Student: The target is an ABM domain-containing protein from unclassified Nitrospirota.

Target sequence: MFAGFQTFECKQGKKFEMVMLWNSAILPELAKQSGCKGGLLLVDPESNKCMGIELWDDDVAASSFDTNGSFQKLAAKLTPVVTAPPERRQLQVMAQNVTQGT

Starting nanobody, numbered sequentially like the target: QVQLVESGGGSVQAGGSLRLSCAASGSNFIIIIAGWFRQAPGKEREGVAALRNEDGSTYYANSVKGRFTVSLDNAKNTVYLQMNSLKPEDTALYYCAATVKLLPNLSDDGQGIYWGQGTQVTVSA

Modelled complex:
Amino acid sequence: MFAGFQTFECKQGKKFEMVMLWNSAILPELAKQSGCKGGLLLVDPESNKCMGIELWDDDVAASSFDTNGSFQKLAAKLTPVVTAPPERRQLQVMAQNVTQGT
Amino acid sequence: QVQLVESGGGSVQAGGSLRLSCAASGSNFIIIIAGWFRQAPGKEREGVAALRNEDGSTYYANSVKGRFTVSLDNAKNTVYLQMNSLKPEDTALYYCAATVKLLPNLSDDGQGIYWGQGTQVTVSA
């Protein structure tokens, strides 16, 4: 399993709007991506720092999200609420213990 | 297609309380996140409070923590903002906003953030 990992900073006062955009625009488009297993948005409660995580079946699925332009299209939707474009890295999941919802 | 209608705004003296309501109506939908934003004259819109429906998690701007409480009544599709210990700097146009899941979800139609028209809150010294 592979992960996409993004770091970015929210504009002052825009943190809640960014969370709403993530839920309305980012998560639905991730759900349509072939091989996507889910996504997380992490928000630091004490700062404007944020992290995005997307999970993929394999490295091909995770790489295709970047190389087919899908990541860039989704990242562009966040332009009004972030200080700079998110930087994405692809990482391998080597250990996990995540309880699935019922 | 979801419509948000705010109510409960008005004028109050500093130290007073107001309760805002936001009724969501429309075709079959589920609220995912609902919240309150405000915009004072000459300032950018800022988030005040939000609630994630799935787990009841709440988020507050630092300037309102301990004074404001957001809540959601799923049976009525209505989100509330209880505002206590109001200050003159809380004077603003308050907007309700929500993200929803439309049912049946056959396409991307209706995605995005739905906004209300705003309700004025004025706090006198």

Tutor: All structures and binding outcomes here are computed predictions, not measurements.

Student: The first step is I113A. Binder I113, in CDR3, rests against target M20 and L21. Can I order it without worrying about losing binding?

Tutor: No, predicted binding drops. The variant has no reliable pose, so its contacts can't be read. Alanine is probably too short to cover those two hydrophobic side chains.

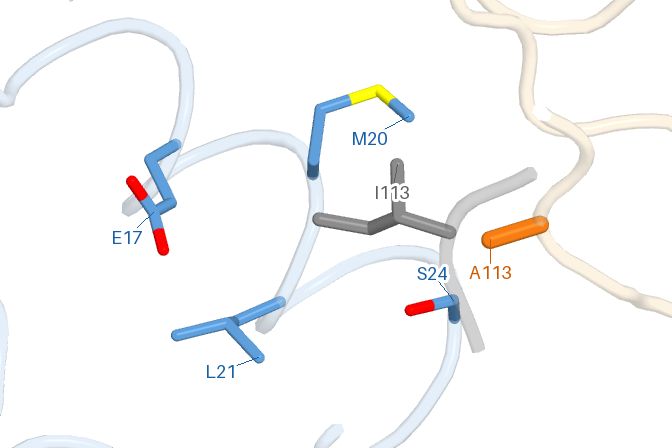
I113A near target E17, M20, L21 and S24, with the old side chain gray, the new one orange and the target's residues blue. These views use one predicted model apiece and draw its polar contacts as dashes; the text follows the consensus of the predictions, so the two can differ.

Student: Binder A97, also in CDR3, touches target M20. True or false: with A97S, the binder no longer binds as well as the parent sequence.

Tutor: True, it is predicted to bind less well, and its placement becomes uncertain. A hydroxyl pressed against methionine may give up water without finding a hydrogen-bond partner.

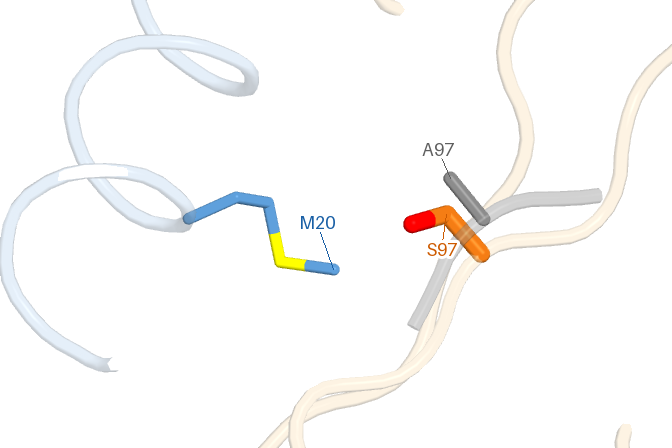
A97S beside target M20.

Student: A97V keeps that neighbor of target M20 nonpolar. Which direction does binding move?

Tutor: Downward: modelled binding deteriorates, again without a dependable pose. Valine's two extra methyl groups may crowd M20. Together with serine, this suggests the position needs to be both small and nonpolar.

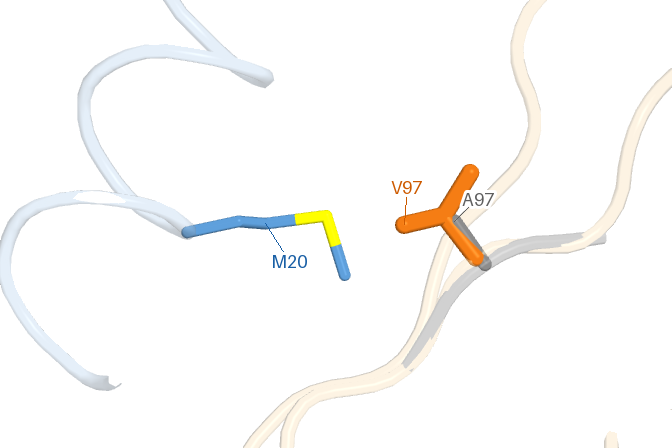
A97V beside target M20, with the variant laid onto the earlier design's pose.

Student: I113R puts a long side chain where isoleucine meets target M20 and L21. Is it worth pursuing?

Tutor: No, it is expected to bind worse, and no clear arrangement emerges. Length alone seems insufficient: arginine brings a charge to a greasy patch, and like alanine it lacks isoleucine's branched hydrophobic shape.

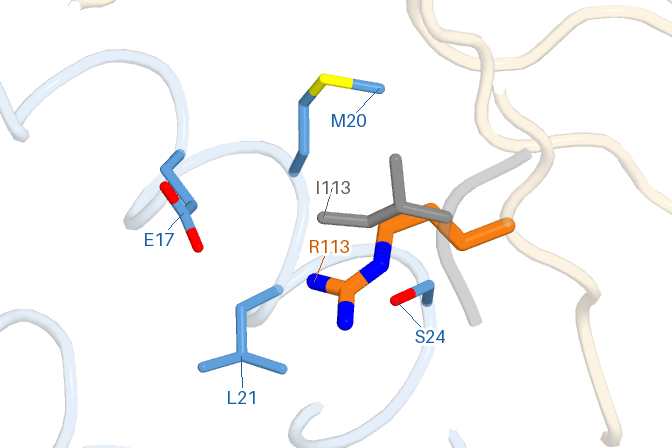
I113R near target E17, M20, L21 and S24.

Student: Binder T99, in CDR3, lies against target M20 and S24. Can I order T99Q without risking binding?

Tutor: No, computed binding falls, and the docking is unresolved. Glutamine is polar too, but may be too long for a position so close to the target helix.

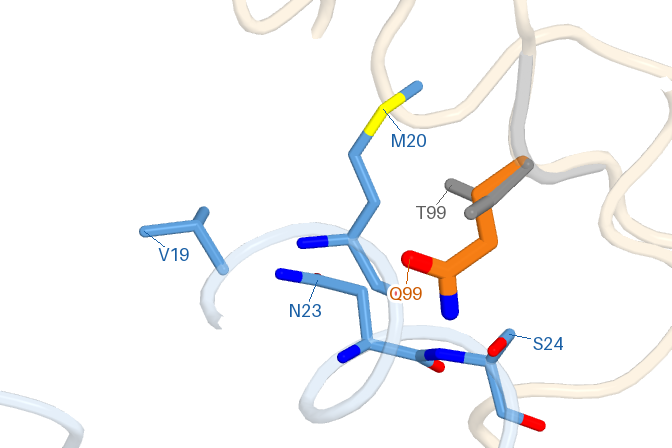
T99Q near target V19, M20, N23 and S24, with the variant laid onto the earlier design's pose.

Student: Binder I33, in CDR1, contacts target M20 and N23. True or false: I33T binds less well than the parent sequence.

Tutor: False; it is predicted to bind better and becomes the parent sequence. T33 keeps both contacts while the pose shifts. Binder I32 now meets target S24, binder R52 meets N23, and binder Y59 meets V19, although binder G47 loses its backbone hydrogen bond to target G13. Threonine is smaller and partly polar, which plausibly suits a spot between methionine and asparagine and lets the binder settle differently.

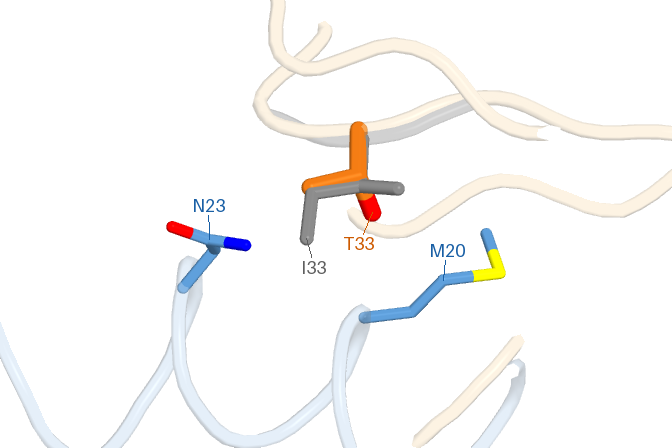
I33T beside target M20 and N23, with the old binder laid onto the new pose.

Student: Binder N28, in CDR1, has no steady contact with the target. What direction does binding take with N28T?

Tutor: No real change is predicted, so the parent sequence stays. T28 doesn't engage the target either. Elsewhere, binder I32 gains a contact with target N23, and binder R45 is no longer close to the like charge of target K14, but binder D108 loses a salt bridge to target K77. These shifts may roughly cancel.

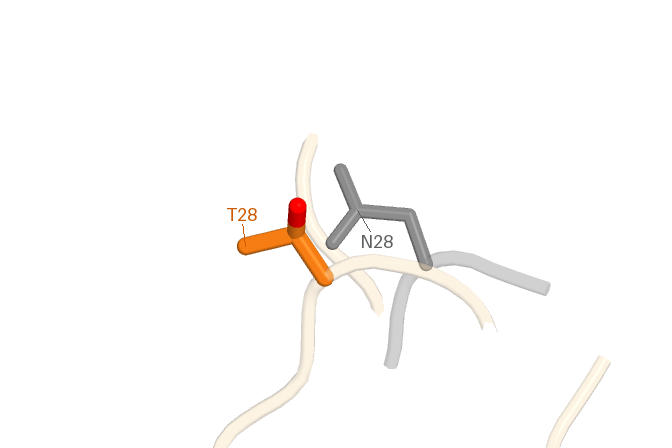
N28T, with no target residue close enough to be drawn.

Student: Next is R52K/E54R/S57T/G112I. In CDR2, R52 touches and hydrogen-bonds to target N23, while E54 and S57 have no steady partners. G112, in CDR3, grazes target L21. Is this variant worth pursuing?

Tutor: No, predicted binding is far worse, with no trustworthy pose. Replacing glycine with isoleucine could crowd L21 or strain the loop, but four simultaneous mutations leave the cause open.

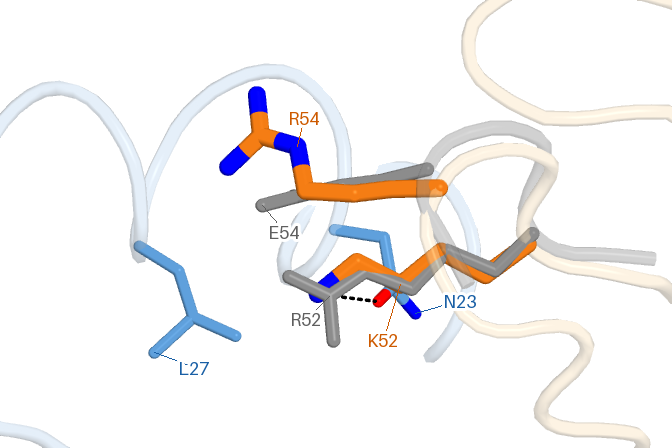
R52K/E54R near target N23 and L27.

Student: T99H puts a ring where threonine touches target M20 and S24. Can I order it without worrying about binding?

Tutor: No, binding is expected to drop sharply, and the model can't place the binder with confidence. Histidine, like glutamine, is larger than threonine, which supports the idea that space is tight here.

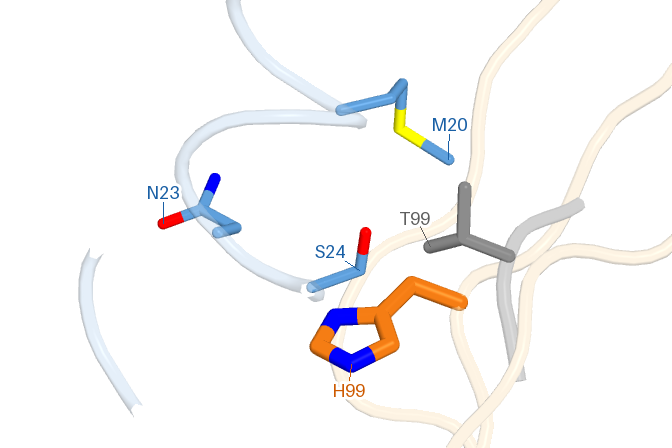
T99H near target M20, N23 and S24.

Student: Consider T33A/A34V/E54R/D108P. Binder T33 contacts target M20 and N23, A34 brushes M20, E54 has no steady partner, and D108 forms the salt bridge with target K77. True or false: this binds less well than the parent sequence.

Tutor: True, far less well in the prediction, and the pose is uncertain. The set trims one neighbor of M20, enlarges another, and swaps a charge pair for a proline that restricts CDR3. Any of these, or the charge reversal at 54, could contribute.

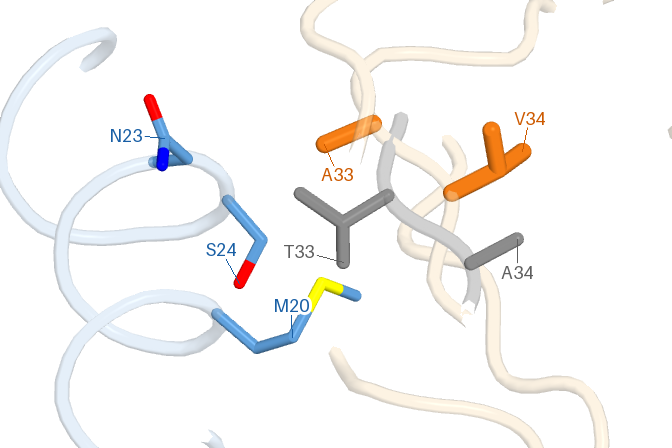
T33A/A34V near target M20, N23 and S24.

Student: Now I32L/A50T/R52K/L106R. Binder I32 touches target S24, A50 in CDR2 touches target F16, R52 hydrogen-bonds to target N23, and L106 in CDR3 makes no lasting contact. Which way does binding go?

Tutor: Upward: predicted binding improves, and all four mutations enter the parent sequence. L32 still meets S24, T50 reaches target M20 as well as F16, K52 touches N23 without the hydrogen bond, and R106 has no steady partner. Binder T33 adds a contact with S24, and binder T99 now hydrogen-bonds to it. Binder Y59 loses target V19, and the salt bridge from binder D108 to target K77 disappears. A closer fit around M20 and S24 may outweigh the losses, though no single mutation can take the credit.

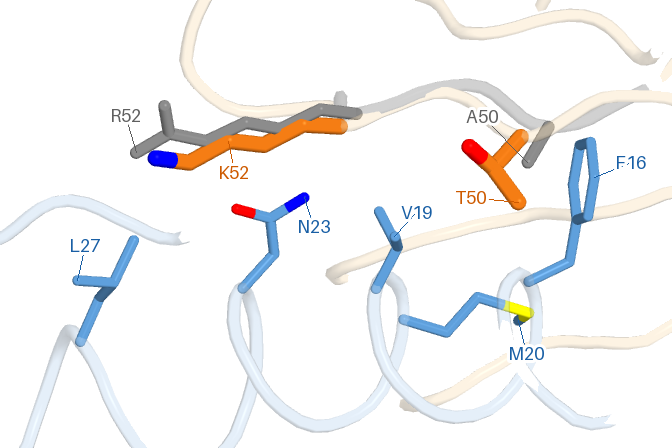
A50T/R52K near target F16, V19, M20, N23 and L27.

Student: In L32R/G35R/T50S/K52P, the old residues all reach the target: L32 at S24, G35 faintly at M20, T50 at F16 and M20, and K52 at N23. Is it worth pursuing?

Tutor: No, modelled binding is much worse, and no convincing complex forms. An arginine replacing glycine beside M20 may not fit, serine drops threonine's methyl group, and proline constrains CDR2. Their effects can't be separated.

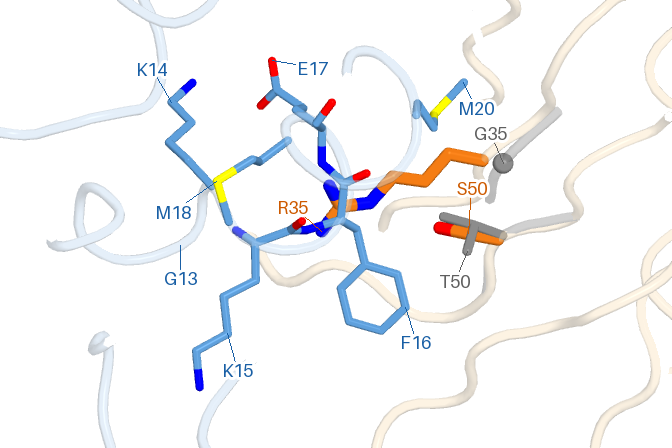
T50S/G35R near target G13, K14, K15, F16, E17, M18 and M20, with the variant laid onto the earlier design's pose.

Student: In this parent sequence, binder T99 both touches and hydrogen-bonds to target S24. Can I order T99H on this background without losing binding?

Tutor: No, the predicted loss is again large, with no reliable placement. Histidine can form hydrogen bonds, but its ring probably can't occupy the space or match the reach of threonine's short side chain.

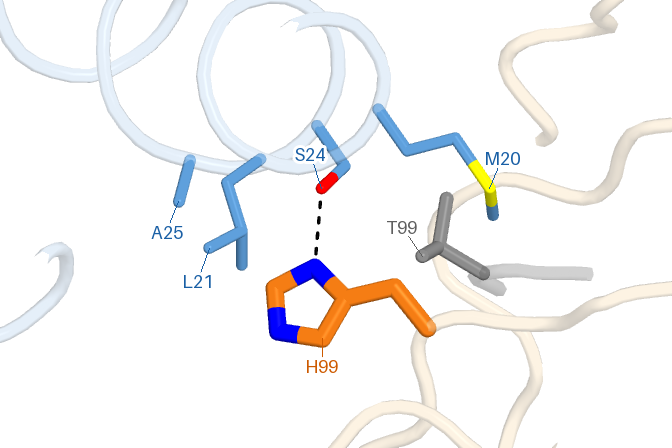
T99H near target M20, L21, S24 and A25.

Student: T33I restores the starting residue where threonine now touches target M20, N23 and S24. True or false: it no longer binds as well as the parent sequence.

Tutor: True, computed binding is far worse. I33 keeps M20 and N23 but loses S24, and the hydrogen bond from binder T99 to S24 goes too. Isoleucine's extra bulk may hold this region away from the helix. Single mutations in both directions now favor threonine at 33.

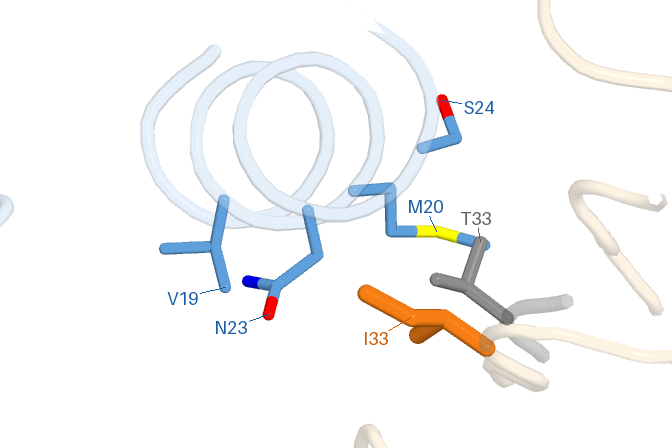
T33I near target V19, M20, N23 and S24.

Student: Take G35P/K52R/Y59W/I113N. Binder G35 skims target M20, K52 meets N23, Y59 in CDR2 leans on F16, and I113 now lies against E17 and L21. What is the direction of any change?

Tutor: Downward, and steeply, in the prediction; the pose is unresolved. A polar asparagine at 113 would fit the earlier losses on removing isoleucine, but proline at 35 or the larger tryptophan at 59 could also be responsible.

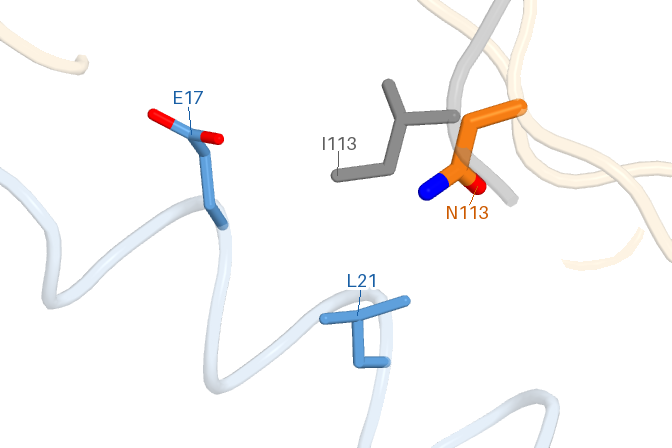
I113N near target E17 and L21, with the variant laid onto the earlier design's pose.

Student: What about T33P/A34R/T99I/D109L? Binder T33 touches target M20, N23 and S24, and A34 just reaches M20. T99 hydrogen-bonds to S24, which D109 in CDR3 only brushes. Is it worth pursuing?

Tutor: No, it is expected to bind far worse, and its position on the target is unclear. Both threonine hydroxyls near S24 are removed and a bulky charge arrives near M20. Either is a plausible cause, but neither is isolated.

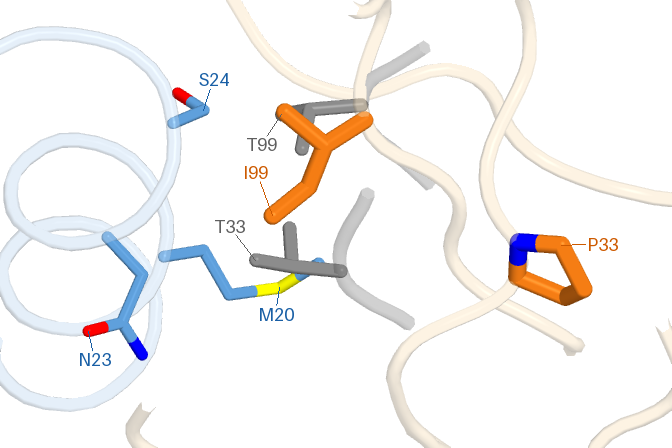
T99I/T33P near target M20, N23 and S24.

Student: Next is T33S/T50A/K52R/Q111I. Binder T33 meets target M20, N23 and S24, T50 meets F16 and M20, K52 meets N23, and Q111 in CDR3 meets K77. Can I order it without worrying about binding?

Tutor: No, predicted binding falls a long way, leaving no dependable pose. Shrinking both threonines might loosen the fit around M20, and isoleucine offers K77 no polar partner. Serine keeps the hydroxyl at 33, but this mixture can't tell us whether that would suffice.

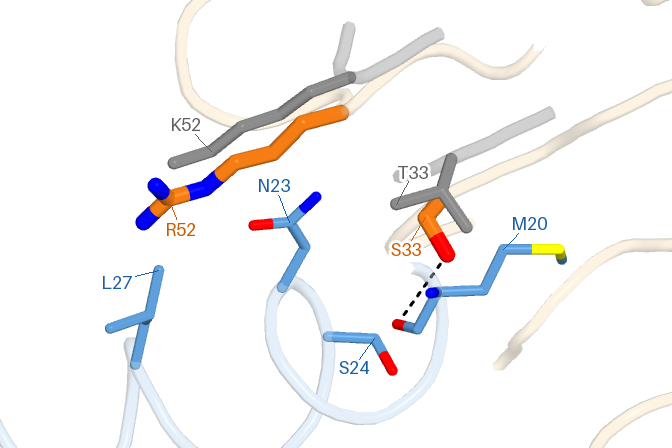
T33S/K52R near target M20, N23, S24 and L27.

Student: Y59Q replaces the binder's aromatic ring that rests on target F16. True or false: it binds less well than the parent sequence.

Tutor: False; modelled binding is better, and this becomes the parent sequence. Q59 makes only light contact with target F16 and V19, so the contacts don't explain the gain. Perhaps a slimmer, flexible side chain is easier to accommodate here.

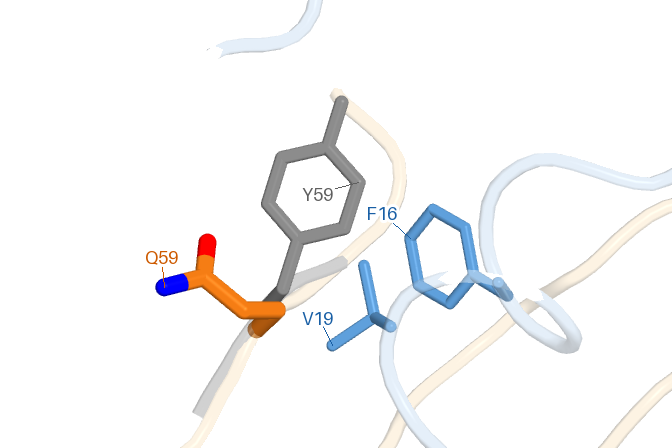
Y59Q beside target F16 and V19.

Student: Consider L32H/T33L/D109M/I113N. Binder L32 touches target S24, T33 touches M20, N23 and S24, D109 grazes S24 and A25, and I113 contacts E17 and L21. Which way does binding move?

Tutor: Downward: predicted binding deteriorates greatly, and no clear pose remains. Leucine at 33 recalls the bulk of isoleucine there, and position 113 again loses its hydrophobic side chain. Both are suspects, though the other two mutations may matter as well.

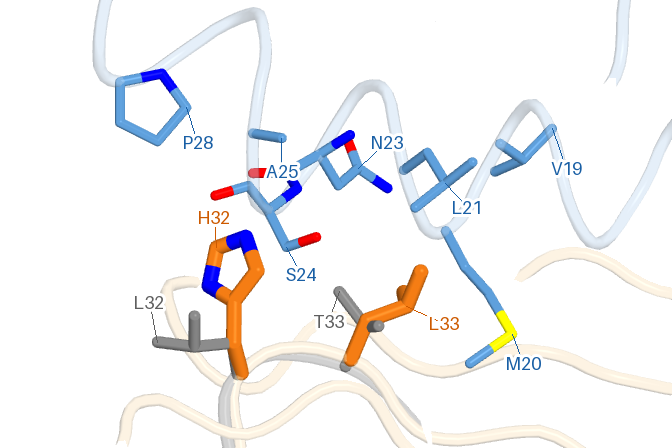
T33L/L32H near target V19, M20, L21, N23, S24, A25 and P28, with the variant laid onto the earlier design's pose.

Student: Which design comes out best overall?

Tutor: The one carrying I32L/I33T/A50T/R52K/Y59Q/L106R. It is predicted to bind far better than the start, with moderate confidence in the modelled interface.

Final sequence: QVQLVESGGGSVQAGGSLRLSCAASGSNFIILTAGWFRQAPGKEREGVATLKNEDGSTQYANSVKGRFTVSLDNAKNTVYLQMNSLKPEDTALYYCAATVKLLPNRSDDGQGIYWGQGTQVTVSA

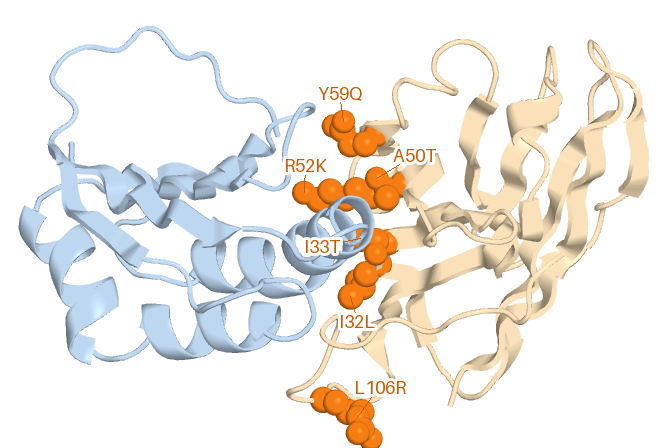
The whole final complex, with the target pale blue, the binder pale orange and the side chains that differ from the start as orange spheres.

Student: What does this target want from a binder?

Tutor: The predictions favor a close fit along the helical stretch from target F16 to S24, centered on M20. Binder T33, F37, T50 and A97 surround that methionine, with F37 and T50 also covering target F16. Position 97 does best with a small nonpolar alanine. Binder I113 supplies a branched hydrophobic side chain against target L21 and E17, and binder W115 also lies against E17.

Toward target N23 and S24, the predictions favor compact polar side chains, especially threonine at binder positions 33 and 99. T99 and the backbone of binder G110 hydrogen-bond to S24. Binder L32 and K52 flank this patch, though their individual value is untested, and glutamine is preferred over tyrosine at 59. The salt bridge to target K77 appears dispensable.

The predictions argue against isoleucine at 33, added bulk or polarity at 97, larger side chains at 99, and shortening or charging 113. Sets that put proline or arginine at binder positions 34 or 35, beside target M20, also fare badly in the models, although those mutations are never tested alone.